# A nanobody against a DUF1871 family protein from Salinicoccus

The surface covered by this nanobody lay on a DUF1871 family protein from Salinicoccus, where two loops and their adjoining helices presented exposed phenylalanines among acidic side chains. None of the binders was ever made or assayed, so every structure and binding effect here is a prediction.

Target sequence: MSPEAGIELYRLISDWNPLQLQAGFDYDPEIYDAISAIYESDDVHVVSRAIQEIFNQSFETVIPLAEIDPMTEQALVLKRLYNDA

Starting nanobody: QVQLQESGGGLVEAGGSLRLSCLGSGLVSRIAIVGWFRQAPGKEREFVASIRTRGDYTNYADSVKGRFTISRDNAKNTVYLQMSSLKPEDTAVYYCAGLRRRGGYVWGQGTQVTVSS

This is the structural model for those sequences.
């Protein structure tokens, strides 16, 4: 993974902020696990379900796939952009 | 229902140390993240440190890194903030806050820390 891809993916997921965290609280453990899932598959549905489970394990909150899928699609575009460079 | 109560604030000389406690009562297993925030007179509330109630993840504001340590004692339902090398700039009301699983925040009432030069 290029450093630039990592920065952009971290920013994307942090800005998504699905649980509306207070400033200073963070998703770092979940973001790094989500980035790993993004690099393990190119299938939007596989990645979105993995991300859903990551957040459910930490927060006991099942984020609807309809809310995750658009972010996952953007993440996979970013992954391809930096891998094809 | 979850409630948080801070304690351990007081007056301390610069260079000194102080330990704050955040005691949880009620359904404390429902808290995913506990954090410390502080607010000095005339300033906005700022993040100090946070700890996950499961696992070993902690995070610190740059201004306190290396001087403050956050920890937890699950048997006592308590989160601690060990403050060392205190500076007058650390003077503030310190608040404990929790993010509940399934969403929502709980805040303590605050404890005053005053660092004299």
């Amino acid at each position: 993974m290029s450093p630039e891809a990592g920065i952009e993916l971290y920013r994307l997921i942090s800005d998504w902020n699905p649980l509306q965290l207070q400033a200073g609280f963070d998703y770092d453990p979940e973001i790094y696990d989500a980035i790993s899932a993004i690099y393990e598959s190119d299938d939007v549905h596989v990645v979105s379900r993995a991300i859903q489970e990551i957040f459910n394990q930490s927060f006991e909150t099942v984020i609807p796939l309809a809310e995750i899928d658009p972010m996952t699609e953007q993440a996979l575009v970013l992954k391809r952009l930096y891998n094809d460079a | 229902q979850v409630q948080l109560q801070e304690s351990g604030g007081g007056l301390v000389e610069a260079g000194g140390s102080l330990r704050l406690s955040c005691l949880g009562s009620g359904l404390v297993s429902r808290i995913a993240i506990v954090g410390w925030f502080r607010q000095a007179p005339g300033k906005e509330r700022e993040f100090v440190a946070s700890i996950r109630t499961r696992g070993d993840y902690t995070n610190y504001a740059d201004s306190v890194k290396g001087r403050f340590t956050i920890s937890r004692d699950n048997a006592k339902n308590t989160v601690y903030l060990q403050m060392s090398s205190l500076k007058p700039e650390d003077t503030a009301v310190y608040y404990c806050a929790g993010l509940r699983r399934r969403g929502g925040y709980v805040w303590g009432q605050g404890t005053q820390v005053t660092v004299s030069s």

Residues are numbered sequentially along each chain, without an antibody numbering scheme. The site on the target ran from Leu19 to Glu30 and from Gln57 to Thr61, and the nanobody met it with all three CDR loops and part of its framework. In each round, mutations were made in the parent sequence, meaning the best design so far, and judged against it.

## CDR2 and the target loop

Round 1 introduced p.Ser50Asn in CDR2, and predicted binding was improved. Serine had rested against target Phe25, whereas the longer amide formed hydrogen bonds with target Asp26 and the backbone of Gly24. Nearby packing shifted too, with binder Phe47 leaving target Phe25 and binder Leu99 reaching target Leu21. The added polar contacts probably explained the gain, and Asn50 entered the parent sequence.

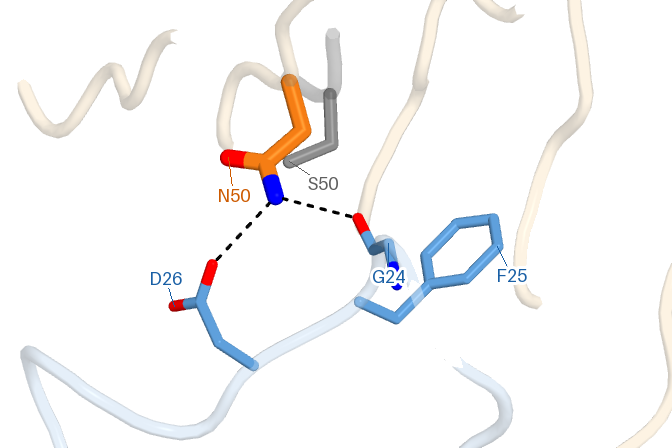
The p.Ser50Asn site, with the old side chain in gray, the new one in orange, and target Gly24, Phe25 and Asp26 in blue. Each close-up shows one of several predicted models, with close polar atoms joined by dashes; only those that persist from model to model count as bonds in the text.

In round 2, p.Arg52Tyr with p.Arg102Thr came out far behind in the prediction. Tyrosine lay along target Asp26 to Pro29 but could not replace the salt bridge from binder Arg52 to target Glu30. In CDR3, threonine lost the backbone hydrogen bond to target Phe59. Removing positive charges beside an acidic surface may have hurt, though neither mutation could be blamed alone.

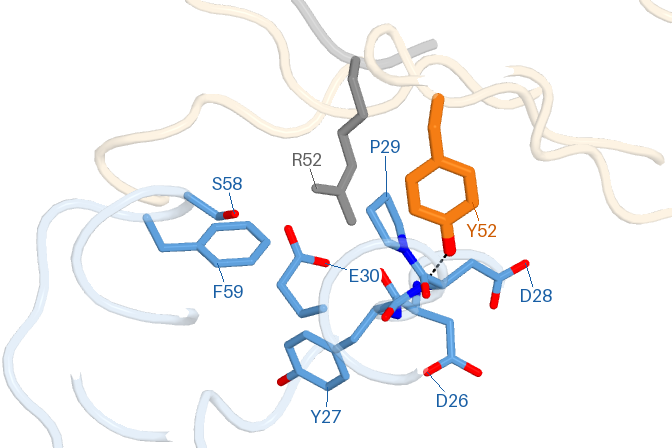
A close view of p.Arg52Tyr with target Asp26 to Glu30.

## Around the target's phenylalanines

Round 3 paired p.Gly98Phe with p.Leu99His in CDR3, and predicted binding was sharply reduced. Binder Leu99 had nestled among target Leu21, Phe25 and Phe59, while the glycine only grazed Phe25. The variant could not be placed reliably on the target. A polar ring in a greasy site, with new bulk next door, was a plausible cause.

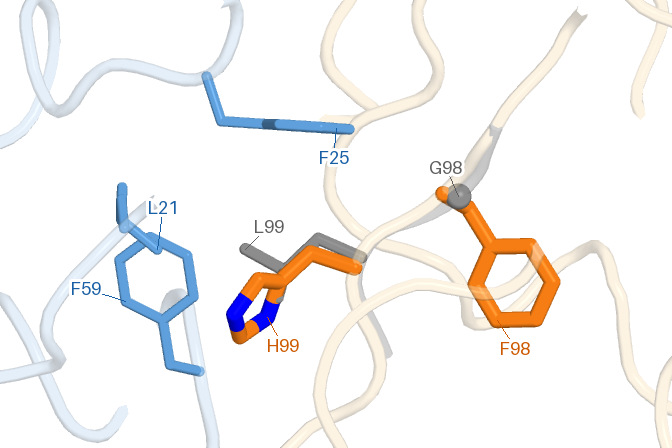
The p.Gly98Phe and p.Leu99His variant overlaid on the parent's pose, beside target Leu21, Phe25 and Phe59.

The round 4 combination, p.Ile33Tyr and p.Arg101Tyr, was predicted to be strongly deleterious. In CDR1, Ile33 had bridged target Phe25 and Phe59. In CDR3, Arg101 had bonded to the backbone of target Ser58 and leaned on Phe59 and Glu60. No dependable binding mode emerged, so crowding by the new rings remained a guess.

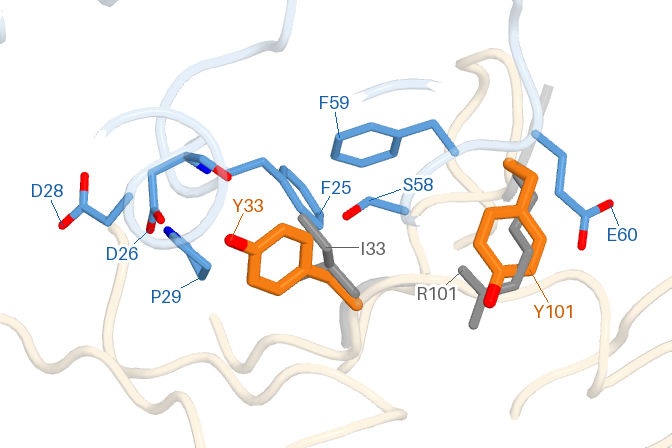
The p.Ile33Tyr and p.Arg101Tyr variant laid onto the parent's pose, with target residues including Phe25, Ser58, Phe59 and Glu60.

## The tyrosines of CDR3 and CDR2

With p.Tyr105Gly in round 5, predicted binding was greatly reduced. This CDR3 tyrosine had covered target Gln22 and Phe25 and made a hydrogen bond to the Gln22 backbone. Glycine, lacking a side chain, kept no lasting contact, and binder Leu99 also slipped away from target Phe59.

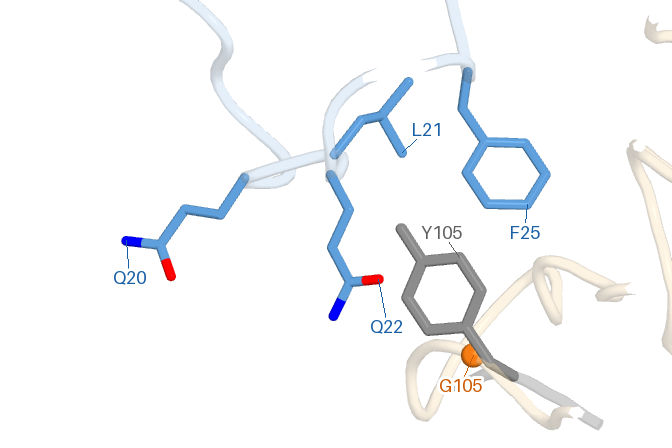
The p.Tyr105Gly site facing target Gln20, Leu21, Gln22 and Phe25.

Round 6 tried p.Tyr105Asn, which also fell far behind in the prediction. Asparagine formed a hydrogen bond with target Gln22, and binder Arg101 gained a backbone hydrogen bond with target Thr61, but the ring's packing was gone. Polar contacts apparently could not stand in for it.

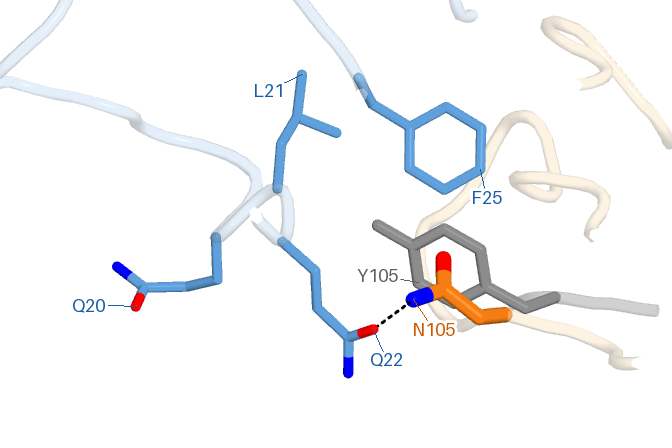
A close view of p.Tyr105Asn beside target Gln22 and Phe25.

In round 7, p.Tyr57Leu in CDR2 was predicted to be highly deleterious. The tyrosine had lain against target Asp28 and Pro29 while hydrogen bonding to Asp28. Leucine offered neither a flat ring for the proline nor a hydroxyl for the carboxylate, which may be why no convincing complex was found.

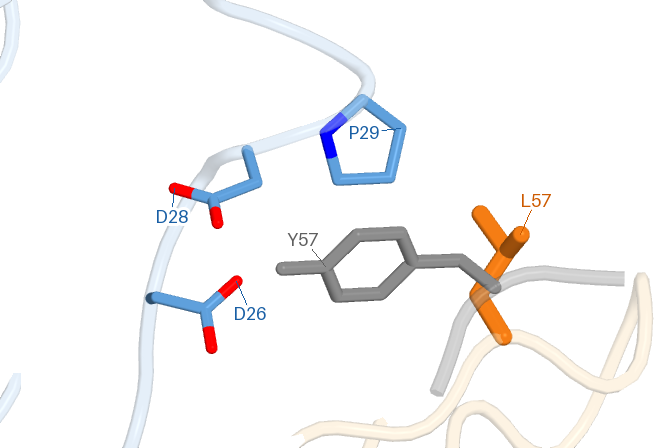
The p.Tyr57Leu site with target Asp26, Asp28 and Pro29.

Round 8 brought p.Tyr105Gln, and predicted binding was again much reduced. Glutamine still touched target Gln22 and Phe25 but lacked the hydrogen bond to the Gln22 backbone. Together with the glycine and asparagine variants, this suggested that tyrosine's value lay in supplying a broad ring and that bond at once.

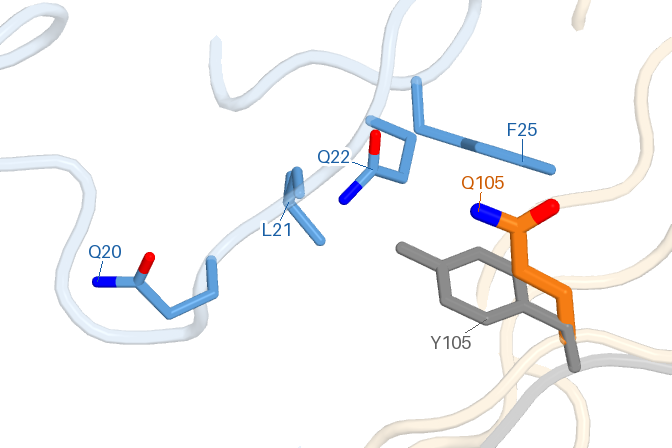
The mutation p.Tyr105Gln alongside target Gln20, Leu21, Gln22 and Phe25.

## The hydrophobic patch and its polar border

Round 9 combined p.Val28Thr with p.Leu99Met, and the pair came out ahead in the prediction. Methionine kept leucine's contacts with target Leu21, Phe25 and Phe59, and its longer, flexible chain also reached Leu19, although binder Arg101 lost its packing against target Phe59. Binder position 28, in CDR1, made no stable contact before or after. Methionine was therefore the likelier contributor, though it was never tried alone. Both mutations joined the parent sequence.

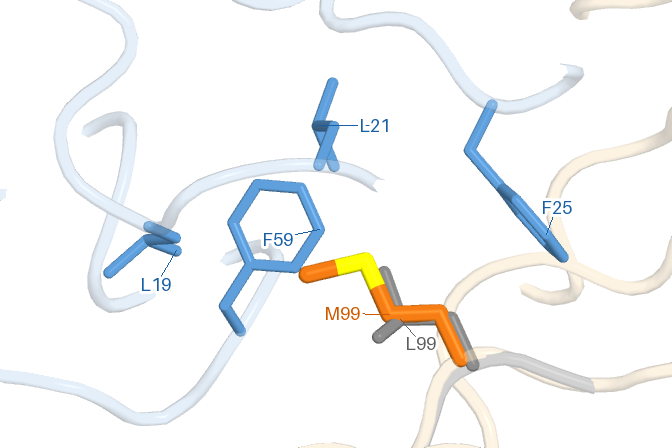
The p.Leu99Met site among target Leu19, Leu21, Phe25 and Phe59.

For p.Arg52Leu with p.Tyr105Thr, in round 10, predicted binding was severely reduced. Binder Arg52 had paired with target Glu30, touched Pro29 and bonded to the Asp26 backbone, while binder Tyr105 had held target Gln22 and Phe25. The variant had no trustworthy placement, perhaps because both attachments were weakened together.

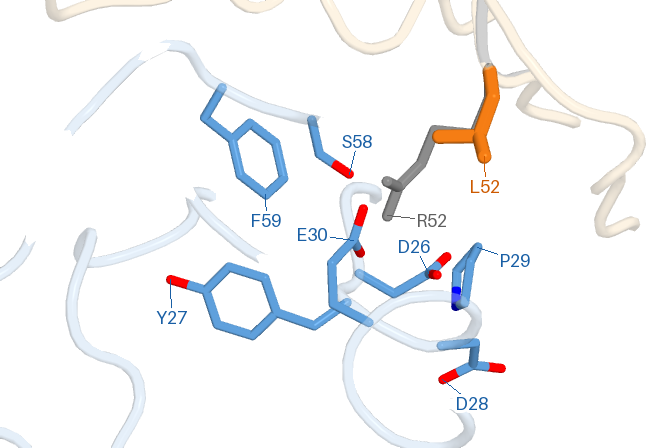
The p.Arg52Leu site overlaid on the parent's pose, near target Asp26 to Glu30.

In round 11, p.Asn59His and p.Tyr105Val together were predicted to be deleterious. The CDR2 histidine only brushed target Asp26, where asparagine had made a hydrogen bond. Valine kept contact with target Gln22 and Phe25 but lost the bond to the Gln22 backbone, and binder Arg102 lost its backbone bond to target Phe59. The retained nonpolar packing may have made this setback milder than the others involving binder position 105.

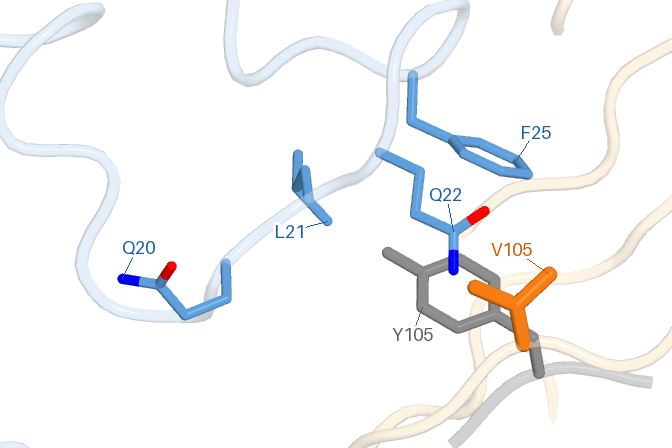
A close view of p.Tyr105Val with target Gln22 and Phe25.

Round 12 introduced p.Asn50Ile and p.Ala97Phe, which finished far behind in the prediction. Isoleucine's side chain could not reproduce asparagine's hydrogen bonds to target Gly24 and Asp26, and the CDR3 phenylalanine added bulk where alanine had just skimmed target Phe25. With no reliable model of the complex, either could have been responsible.

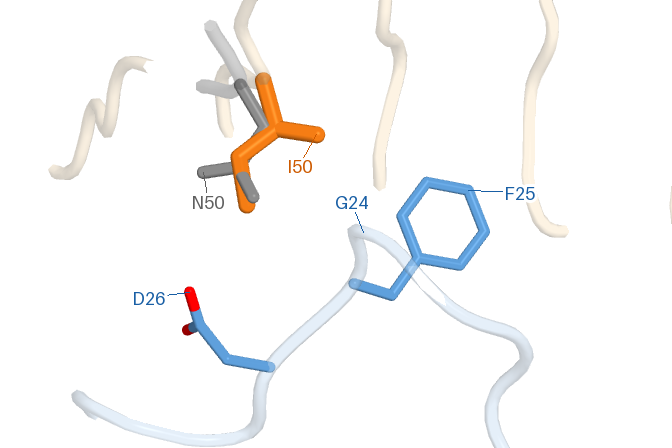
The p.Asn50Ile site next to target Gly24, Phe25 and Asp26.

## The surfaces facing target Phe59 and Phe25

Round 13 joined the reversion p.Asn50Ser to p.Arg102Gly, and predicted binding was improved. Serine gave up asparagine's hydrogen bonds and settled back against target Phe25. Glycine lost arginine's salt bridge and packing with target Glu60 but preserved the backbone bond to Phe59. In the binder's framework, Phe37 and Trp107 now reached target Gln22, and Phe47 regained target Phe25.

Since Asn50 had beaten serine in round 1, one reading was that a flexible glycine let the nanobody seat better, but the two effects were not separated. Both mutations were carried forward.

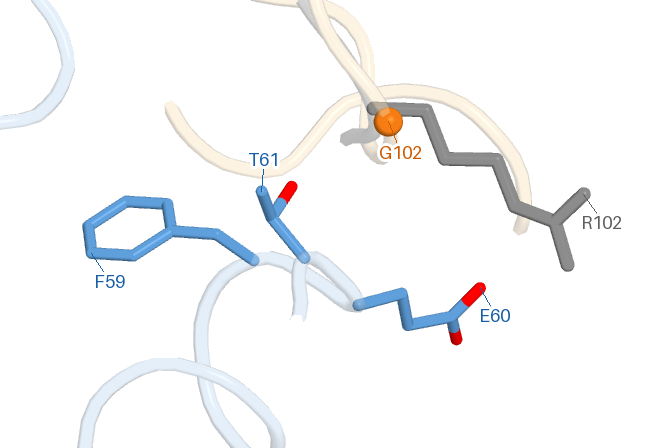
The p.Arg102Gly site beside target Phe59, Glu60 and Thr61.

In round 14, the CDR1 pair p.Ala32Tyr and p.Ile33Phe was predicted to be strongly deleterious. Both rings kept their predecessors' contacts, with tyrosine adding a hydrogen bond to target Glu60 and phenylalanine reaching target Leu21. Elsewhere, however, binder Phe37, Phe47 and Asn59 lost their respective holds on target Gln22, Phe25 and Asp26. The larger residues seemed to gain local contacts by displacing other parts of the interface.

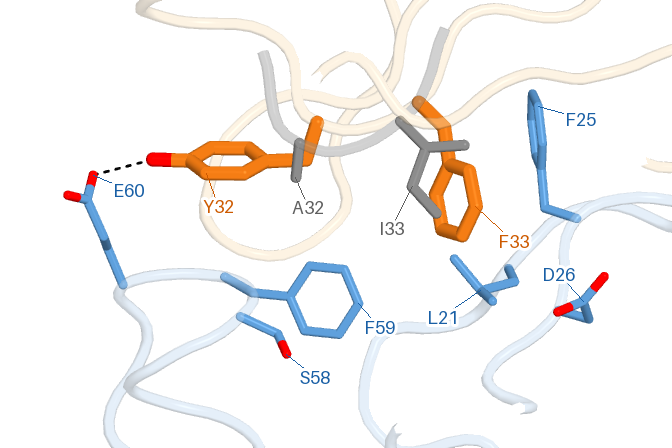
The mutations p.Ala32Tyr and p.Ile33Phe with target residues including Leu21, Phe25, Phe59 and Glu60.

Round 15 tried p.Ile33Phe with p.Ser50Gly, and predicted binding was greatly reduced. The ring touched target Phe25 and Asp26 but no longer bridged to Phe59, and glycine gave up serine's contact with Phe25. Binder Met99 also parted from target Phe25. Every aromatic tried at binder position 33 had fared badly, hinting at limited room, although each came with a second mutation.

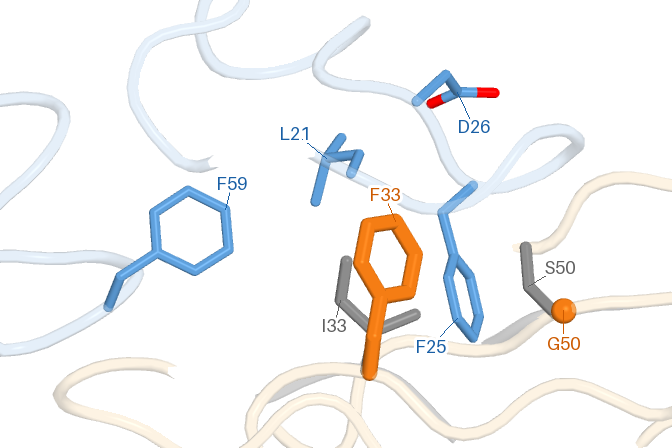
The mutations p.Ile33Phe and p.Ser50Gly around target Leu21, Phe25, Asp26 and Phe59.

On its own, p.Gly102Trp came out far behind in the round 16 prediction. Tryptophan scarcely reached target Glu60, and the backbone hydrogen bond to Phe59 disappeared. The bulky ring probably disturbed the path of CDR3 while finding little to rest on.

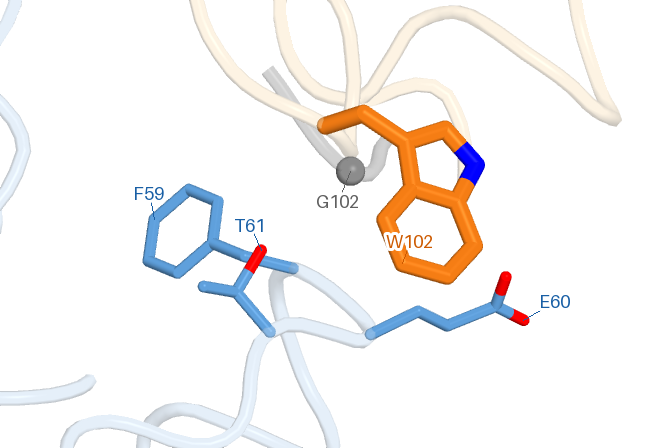
A close view of p.Gly102Trp with target Phe59, Glu60 and Thr61.

With p.Gly55Ser and p.Gly102Asn in round 17, predicted binding was reduced. Position 55, in CDR2, had no consistent target contact in either form. Asparagine hovered near target Phe59 to Thr61 without making glycine's backbone bond. Because the large arginine had also made that bond, backbone geometry seemed a better explanation than size alone.

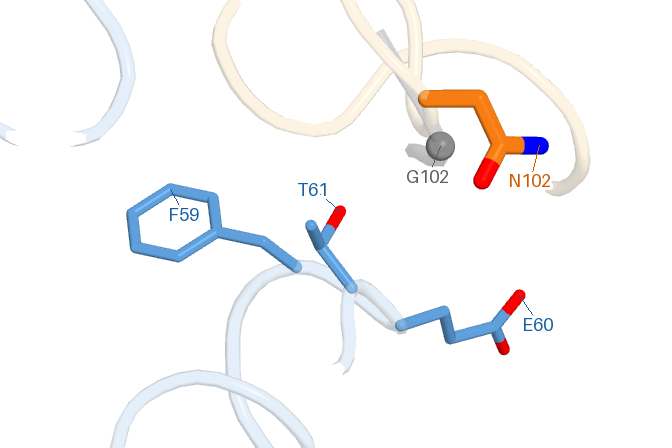
The p.Gly102Asn site opposite target Phe59, Glu60 and Thr61.

## Target Asp26 and its neighbors

Round 18 tested p.Asn59His alone, and predicted binding was essentially unchanged. The hydrogen bond to target Asp26 gave way to glancing contacts with Gly24 and Asp26, so that bond appeared dispensable. This also pointed to p.Tyr105Val as the likelier cause of the loss in round 11. The parent sequence kept its asparagine.

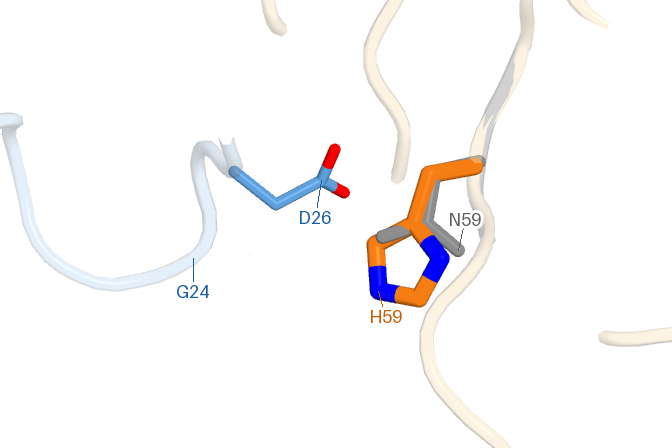
The p.Asn59His site with target Gly24 and Asp26.

In round 19, p.Arg52Met with p.Met99Trp was predicted to be highly deleterious. Methionine had no charge to continue arginine's pairing with target Glu30, and tryptophan put a rigid ring where a flexible chain had fitted among target Leu19, Leu21, Phe25 and Phe59. The complex could not be modelled with confidence, so both explanations remained tentative.

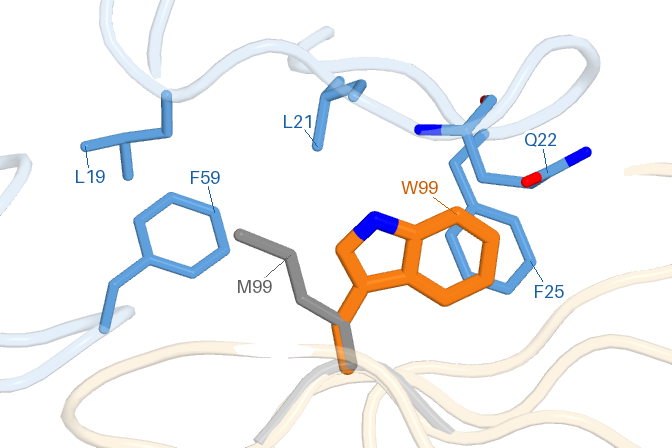
The p.Met99Trp site overlaid on the parent's pose, with target Leu19, Leu21, Gln22, Phe25 and Phe59.

## The interface as a whole

The best design came from round 13 and differed from the start by p.Val28Thr, p.Leu99Met and p.Arg102Gly, with position 50 back at serine. Its predicted binding was greatly improved over the starting nanobody, and its interface was modelled with confidence.

Final sequence: QVQLQESGGGLVEAGGSLRLSCLGSGLTSRIAIVGWFRQAPGKEREFVASIRTRGDYTNYADSVKGRFTISRDNAKNTVYLQMSSLKPEDTAVYYCAGMRRGGGYVWGQGTQVTVSS

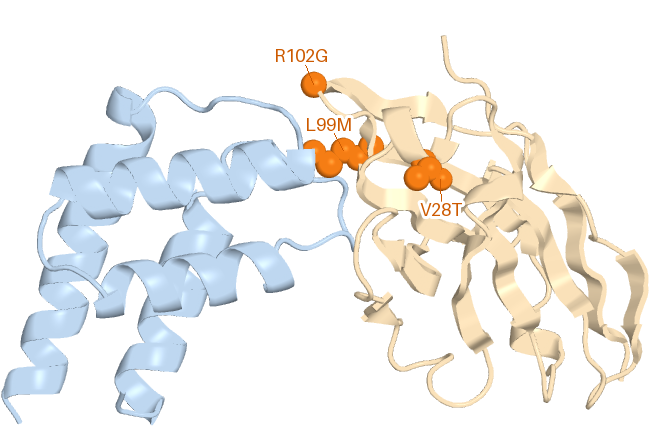
The final complex, with the target in pale blue, the binder in pale orange, and the side chains that differ from the start as orange spheres.

The predictions favored a close hydrophobic fit around target Phe25 and Phe59. The binder supplied it through a moderately sized Ile33, the framework rings of Phe37 and Phe47, and a long, flexible Met99 that extended to target Leu19. Serine and asparagine were both workable at binder position 50.

Around that center, they favored binder residues that combined packing with polar bonds: Tyr105 at target Gln22, Tyr57 at target Asp28 and Pro29, and a positively charged Arg52 at target Glu30, although that arginine was only ever replaced alongside another mutation. Binder position 102 did best when its backbone bonded to target Phe59, as it did with glycine, whereas binder position 59 accepted histidine.

They disfavored replacing either tyrosine, losing that backbone bond, and combinations that put aromatic bulk at binder positions 32, 33, 97 to 99 or 101. On this surface, new contacts at one position were no guarantee of better predicted binding when established ones were lost elsewhere.